The target is a 4'-phosphopantetheinyl transferase domain-containing protein from Bacteroidota.

Target sequence: MVGNDIVDLEEAKFTSHWQRPRYLEKIFTETEQQLIKNCTNPFHVVWRLWSMKESAYKLYVQINPSQFYNPKSFECEFEFENGNVKYKNFECKIKTSITSKYILSEARLLDVRMTSEVIEFKDKTYKNQSAVLRNALLITLSELYQLSKEDLKFQKSEFNIPIVLCNSVNMHVSLTHHGHFGAYAI

Starting binder: MEELKELLDRLEEAQSPMEALNVLDRLKDAAKKEDKEFQEEVEKKLKEIAGFGEASLESKSEEEFNEKYRKNKKKIKKLIEKIRELIKKQ

Predicted complex (target, then binder):
């Protein structure tokens, strides 16, 4: 069970509605808003917190199938590349990778191993990106578990939660893409 | 028009309400590039879709939300198809 979210930093610059105070107040706690105000790069902190909440939500719904999401209730803390998110009795660990081009947050439960890959796309066409990510994910699953790729079927369960079916066993996976970047996690 | 088609595909495949709301905002901006009658028809349908997303903030339990989601998913799909039909008429 895993969650992820990738943010293309160049594409994120064109998403100006997130700079409006009303939107920040709906999405971020007062503590998180203080982090945004008190940092040297508010743009990076806003999108890091965004990606942490999104990745945590994706992990949460694998455990608790739902589209119920109040982003403000998913409370984030981080130090360096490590973080955690809490929502009611749910808590998860976040690893955030920041490059000059993207922010990637990866959510996992304590002591859970994760395999992931970032892919840079030439083409921003949504369907092409989804197909490339799904294919790369299935190849990695085939290698990790010594399975035939032909026995793996990508599916979406209730609430559009991605799963891979093999021999009546469901494997939870996470996929994300934004701008020129995508990622999968197993 | 190509941007609208891509964003509708992204909306249909959204994995979270936050992702869906972000795509809806981009759809609204893309529709502004078209003629006024088309823009108004598309924005009307986008507002209905956004209303379903915002209802998640008002649900009192996950069980209540999940029941509404099943009903709303079908309505959202119909609204997306209506927008696709409007695009074809252009």
């Amino acid at each position: 069970m895993v969650g992820n979210d990738i943010v293309d930093l160049e594409e994120a610059k064109f998403t100006s509605h997130w700079q409006r105070p009303r939107y920040l107040e709906k999405i971020f706690t007062e503590t998180e808003q203080q982090l945004i105000k008190n940092c040297t790069n508010p743009f990076h902190v806003v999108w890091r917190l965004w990606s942490m909440k999104e990745s945590a939500y994706k992990l949460y719904v694998q455990i608790n199938p739902s589209q119920f999401y109040n982003p403000k209730s998913f409370e984030c803390e981080f130090e360096f590349e490590n973080g955690n998110v809490k929502y009611k009795n749910f808590e998860c660990k976040i690893k955030t990778s920041i490059t000059s081009k993207y922010i990637l947050s990866e959510a996992r439960l304590l002591d859970v191993r994760m395999t992931s890959e970032v892919i840079e796309f030439k083409d921003k066409t949504y369907k092409n990106q989804s197909a490339v990510l799904r294919n790369a994910l299935l190849i990695t699953l085939s290698e990790l578990y010594q399975l035939s790729k032909e026995d793996l079927k990508f599916q979406k369960s209730e609430f559009n939660i991605p799963i891979v079916l093999c021999n009546s066993v469901n494997m939870h996976v996470s996929l994300t893409h934004h701008g020129h970047f995508g990622a999968y996690a197993i | 028009m190509e941007e609208l088609k891509e964003l509708l595909d992204r909306l249909e495949e959204a994995q979270s309400p936050m992702e869906a709301l972000n795509v809806l905002d981009r759809l609204k901006d893309a529709a502004k590039k078209e003629d006024k009658e088309f823009q108004e028809e598309v924005e009307k349908k986008l507002k209905e879709i956004a209303g379903f997303g915002e209802a998640s903030l008002e649900s009192k339990s996950e069980e209540e939300f999940n029941e509404k989601y099943r009903k709303n998913k079908k309505k959202i799909k119909k609204l997306i198809e209506k927008i696709r039909e409007l695009i074809k008429k252009q």

All structures and effects on binding are computed, and none has been tested experimentally.

## Step 1: Y69F

The starting binder is the first template. Its Tyr69, in helix 4, rests against the target's Gln67 and Phe159. Y69F is predicted to leave binding much the same and is not kept. Phenylalanine holds both contacts, so the hydroxyl seems dispensable.

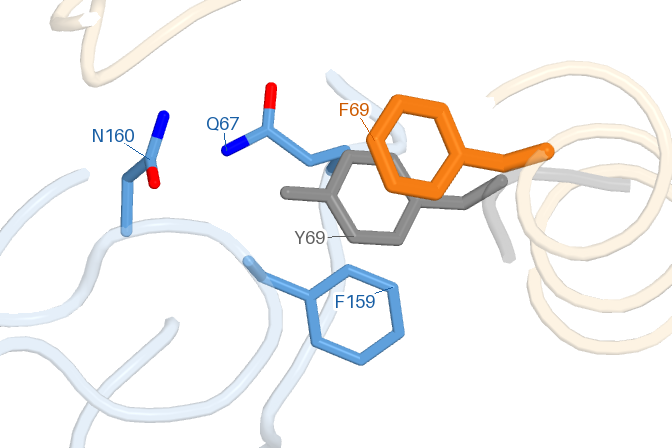
Y69F beside target Gln67 and Phe159, with the old side chain gray, the new one orange and target residues blue. Throughout, dashed lines are the polar contacts of just the one model drawn; the text goes by what most predictions agree on, which may be fewer bonds.

## Step 2: E6N

In helix 1, binder Glu6 touches target Thr125 and hydrogen-bonds to the backbone of target Tyr126. E6N is predicted to boost binding greatly, and it enters the template. Asparagine keeps both interactions and also lies against Tyr126. A shorter, neutral side chain may suit this stretch of backbone, though one added contact hardly explains so large a gain.

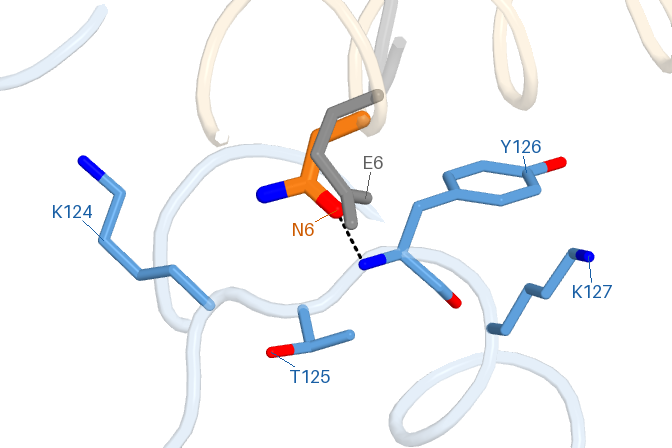
E6N with target Thr125 and Tyr126.

## Step 3: R10K and E13Q

Binder Arg10 and Glu13 both contact target Tyr126; the arginine also hydrogen-bonds to the target's His177 backbone, and the glutamate forms a salt bridge with its Lys156. Together the edits are predicted to diminish binding, so the template stands. Lys10 loses the backbone bond, and Gln13 trades the salt bridge for a hydrogen bond. Either loss could be responsible.

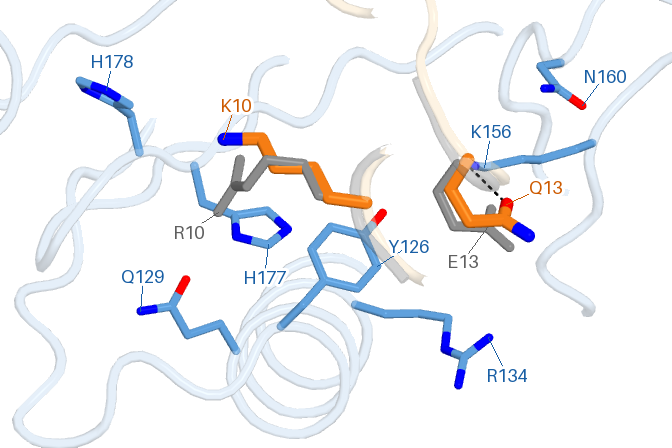
R10K and E13Q among target Tyr126, Lys156 and His177.

## Step 4: R10K, E19R and D29S

Binder Arg10, the partner of target His177, now changes alongside two helix 2 residues: Glu19, near the like-charged target Glu54, and Asp29, which grazes target His17. The set is predicted to diminish binding severely and is dropped.

Arg19 gains a salt bridge to target Asp5, while Ser29 has no lasting contact. Lys10 hydrogen-bonds to His177, but no longer to its backbone, and leaves target Tyr126. Binder Asn6 and Asp9 also lose interactions with that tyrosine, suggesting that helix 1 has loosened.

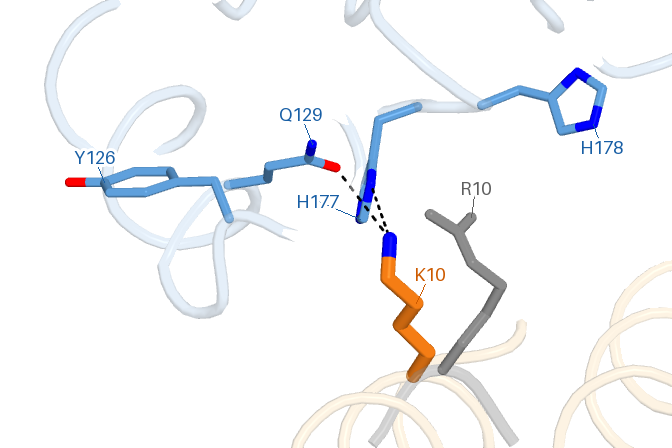
R10K near target Tyr126 and His177.

## Step 5: E13D and L57M

Binder Glu13 engages target Tyr126 and Lys156, whereas Leu57, in helix 3, has no stable partner. This pair is predicted to boost binding and is carried forward. Asp13 retains the Lys156 salt bridge, adds another to target Arg134, and gains a hydrogen bond to Tyr126 and a backbone bond to target Asn160. Met57 finds no partner either, so the shorter acid is the likelier contributor, although it is not tested alone.

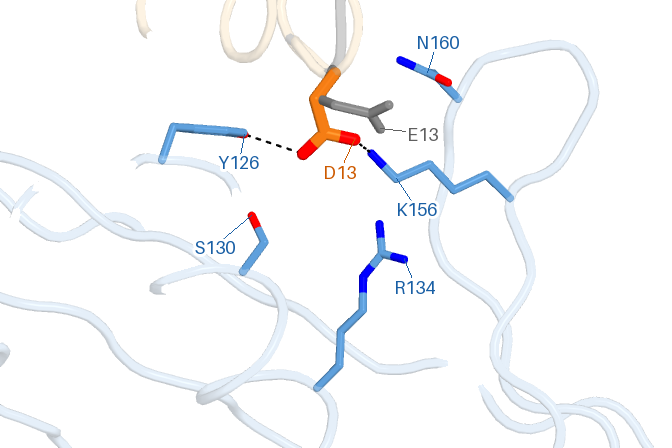
E13D amid target Tyr126, Arg134, Lys156 and Asn160.

## Step 6: N22Y, G53Y and F65G

On the binder, Asn22 in helix 2 hydrogen-bonds to target Tyr23, Gly53 in helix 3 makes no persistent contact, and Phe65 in helix 4 leans on target Gln67 and Phe68. The combination, predicted to boost binding, becomes the template.

Tyr22 settles against the target's Thr15, Trp47 and Trp50 and hydrogen-bonds to its His178. Tyr53 stays unengaged, and Gly65 only brushes Phe68. The new aromatic packing plausibly outweighs the lost phenyl ring, but the three effects cannot be separated.

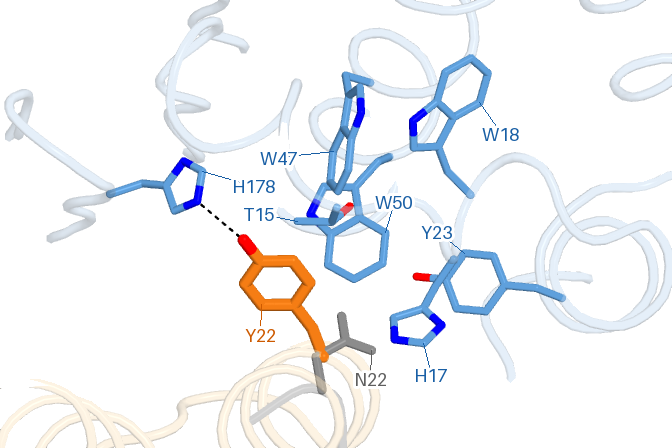
N22Y with target Thr15, Trp47, Trp50 and His178.

## Step 7: R10L, Y22L and D29S

Binder Arg10 engages target Tyr126, His177 and His178, binder Tyr22 spans the tryptophans and His178, and binder Asp29 skims target His17. Replacing all three is predicted to diminish binding sharply, and the template is retained. The leucines preserve much of the packing but cannot make the hydrogen bonds to the two histidines, probably the main cost. Ser29 again lacks a partner.

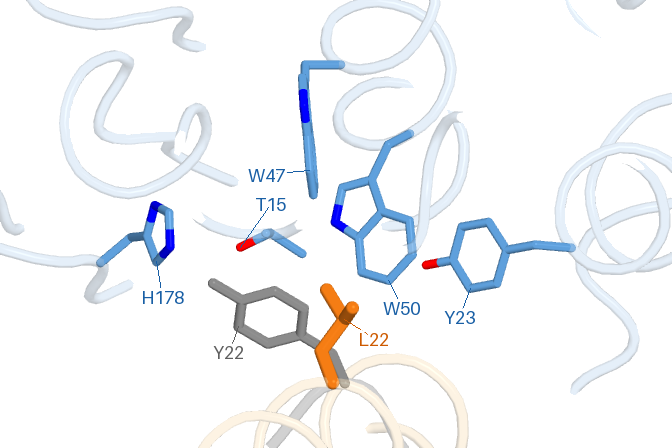
Y22L beside target Trp47, Trp50 and His178.

## Step 8: M18L and S56I

Binder Met18, in helix 2, sits among the target's Ile27, Trp50, Glu54, Tyr69 and Pro71; Ser56, in helix 3, just reaches target Gln67 and Phe68. These edits are predicted to boost binding, and both join the template. Leu18 keeps every contact except Glu54, while Ile56 remains peripheral. Leucine may fit this hydrophobic pocket with less flexibility to give up, though the contacts do not establish which edit helps.

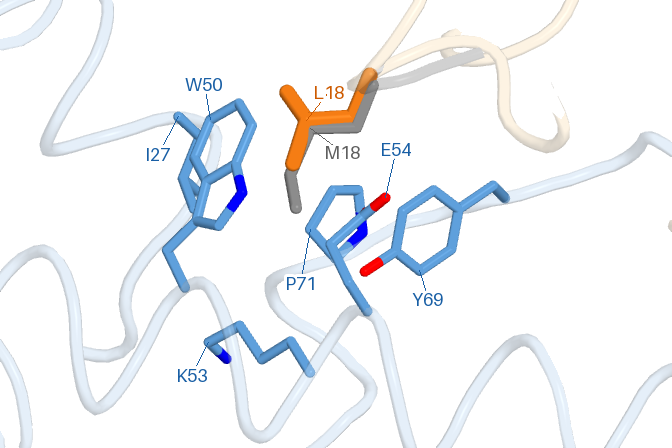
M18L among target Ile27, Trp50, Tyr69 and Pro71.

## Step 9: E12D and R26V

Glu12, in binder helix 1, makes a backbone hydrogen bond to target Asn160. Arg26, in helix 2, pairs with target Glu11 and touches target Thr15. Predicted binding hardly moves, and neither edit is kept. Asp12 loses the hydrogen bond and Val26 the salt bridge, so neither interaction appears essential.

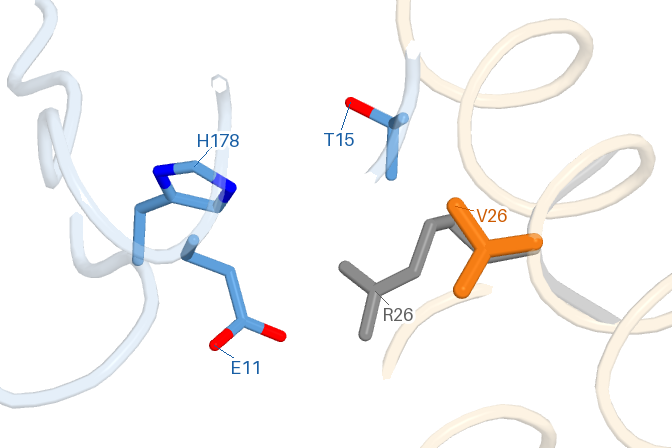
R26V near target Glu11 and Thr15.

## Step 10: L18Y and R70K

Binder Leu18 occupies the hydrophobic pocket, and Arg70, in helix 4, forms a salt bridge with target Glu158. The pair is predicted to diminish binding and is set aside. Tyr18 touches the same pocket residues, while Lys70 abandons the bridge and rests on target Phe159. Crowding by the larger ring, the lost charge pair, or both may account for the decline.

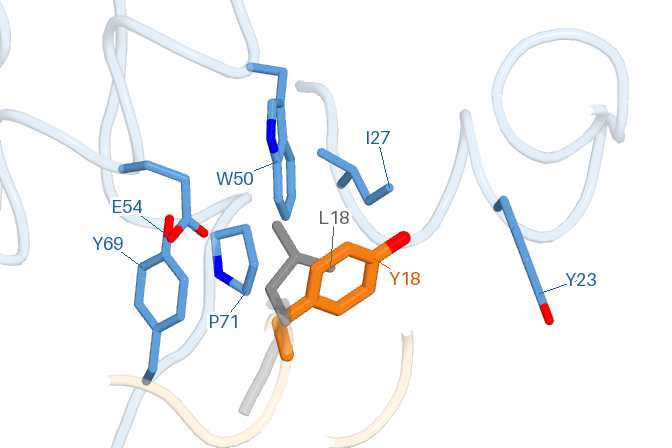
L18Y with target Ile27, Trp50, Tyr69 and Pro71.

## Step 11: D9H and S16T

Binder Asp9 lies against target Tyr126 and Lys127. Ser16, in the loop after helix 1, hydrogen-bonds to target Glu54 and contacts target Tyr57 and Tyr69. With predicted binding about level, the template stays. Both replacements preserve these contacts, and Thr16 adds packing against target Glu54 and Lys58, so there seems to be room for a methyl group.

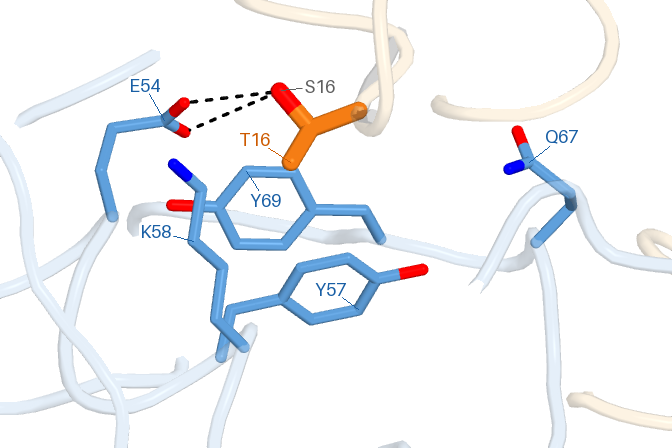
S16T beside target Glu54, Tyr57, Lys58 and Tyr69.

## Step 12: E19N

Binder Glu19 puts its negative charge close to target Glu54. E19N is predicted to make little difference to binding and is not adopted. Asn19 removes the like-charge pairing but scarcely reaches Glu54, suggesting that the repulsion costs little.

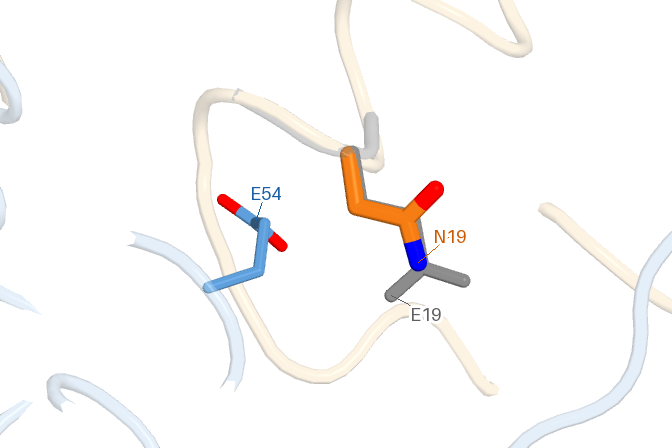
E19N near target Glu54.

## Step 13: D9S

Binder Asp9, next to target Tyr126 and Lys127, now changes alone. Binding is predicted to hold steady, and the template keeps aspartate. Serine touches both residues, as histidine does, so the charge here appears unnecessary.

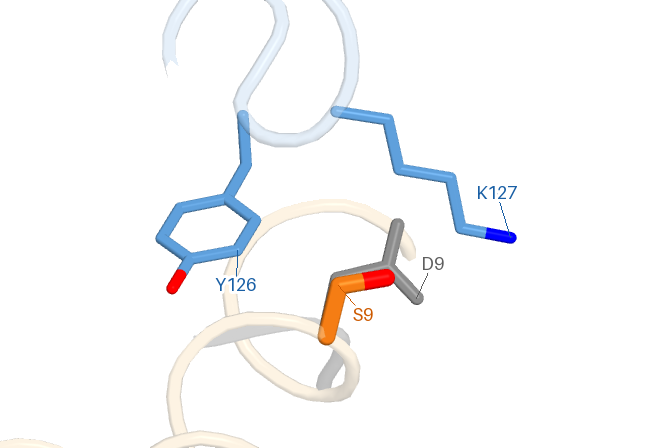
D9S with target Tyr126 and Lys127.

## Step 14: D13Y and S16Y

Binder Asp13 bonds with target Tyr126, Lys156 and Asn160, and binder Ser16 with target Glu54. Installing two tyrosines is predicted to diminish binding, so neither stays. Tyr13 loses the salt bridge and the hydrogen bonds to Tyr126 and Asn160. Tyr16 still bonds to Glu54, but binder Gln15, Pro17 and Leu18 each lose a contact, as though the added bulk displaces the loop.

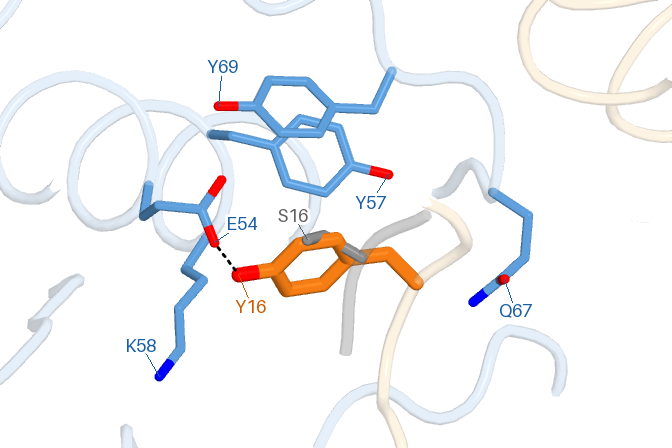
S16Y among target Glu54, Tyr57, Lys58 and Tyr69.

## Step 15: E12R and A14E

Binder Glu12 and the loop residue Ala14 both make backbone hydrogen bonds to target Asn160. The edits leave predicted binding essentially unchanged and are not retained. Glu14 keeps its bond, whereas Arg12 does not, and binder Asp13 loses its salt bridge. New contacts from binder Gln15 may compensate.

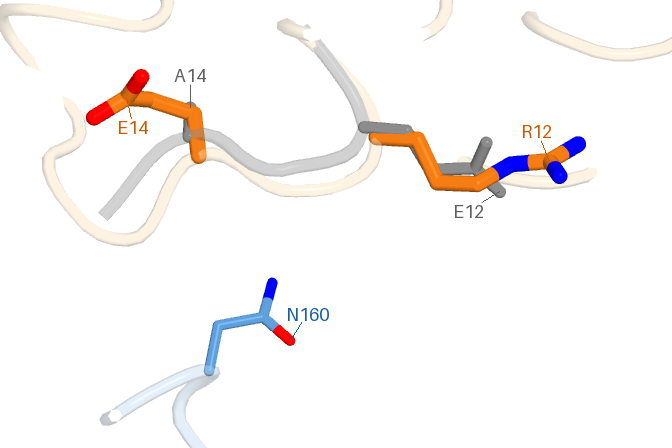
E12R and A14E beside target Asn160.

## Step 16: N6S and D13H

Binder Asn6 and Asp13 both engage target Tyr126, with Asp13 also pairing with target Lys156. No appreciable change in binding is predicted, and the template remains. Ser6 hydrogen-bonds to the backbone of target Lys124 and Tyr126, while His13 retains only its packing against Tyr126. Either the edits offset each other or the acid matters less than its bonds suggest.

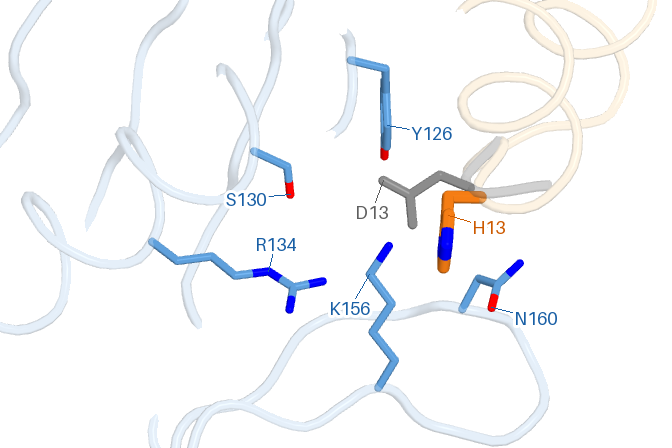
D13H near target Tyr126, Arg134 and Lys156.

## Step 17: D25V and R26H

Binder Asp25 contacts target His17, and neighboring Arg26 engages target Glu11 and Thr15. Predicted binding is comparable, so the edits are left out. Val25 and His26 maintain the packing without the Glu11 salt bridge, which again looks expendable.

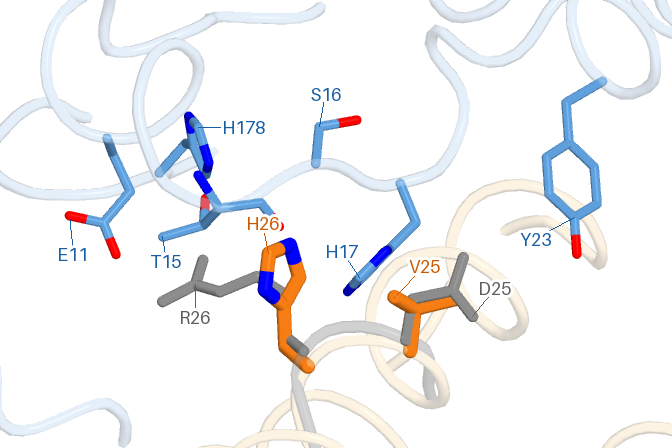
D25V and R26H with target Glu11, Thr15 and His17.

## What the predictions favor

The best design overall is the template from step 8, carrying E6N, E13D, M18L, N22Y, G53Y, S56I, L57M and F65G. Together these are predicted to boost binding greatly over the start, and the interface is modeled with confidence.

Final binder: MEELKNLLDRLEDAQSPLEALYVLDRLKDAAKKEDKEFQEEVEKKLKEIAGFYEAIMESKSEEEGNEKYRKNKKKIKKLIEKIRELIKKQ

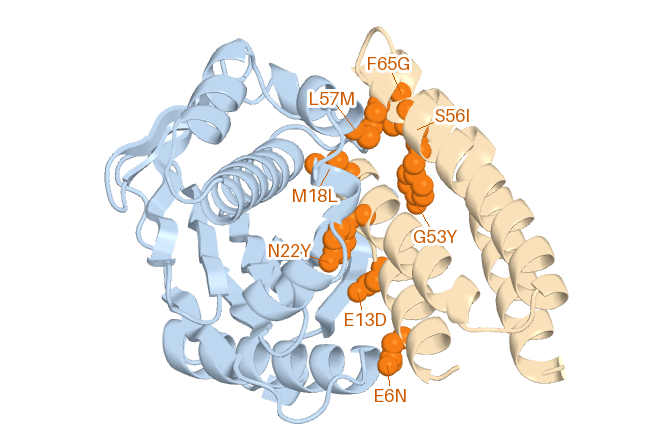
The final complex, with the target pale blue, the binder pale orange and side chains that differ from the start as orange spheres.

In helix 1, which runs past target Tyr126, the predictions favor a short, neutral hydrogen-bonding residue at binder position 6, where asparagine gives the only gain traced to a single edit. They also favor Arg10: every variant replacing it loses the bond to the target's His177 backbone and fares worse, though always alongside other edits. Aspartate suits position 13 but may not be required.

Farther along the binder, the better designs have a small hydroxyl side chain at 16 facing target Glu54, leucine at 18 in the hydrophobic pocket, and tyrosine at 22 to cover the target's tryptophans and bond to its His178. In helix 4, either tyrosine or phenylalanine serves at 69, and Arg70 seems worth keeping opposite target Glu158.

Binder positions 9, 12, 14, 19, 25 and 26 accept some substitutions without predicted gain. On the evidence of combined edits, the predictions favor avoiding bulky tyrosines at 13, 16 and 18, and purely hydrophobic side chains at 10 and 22.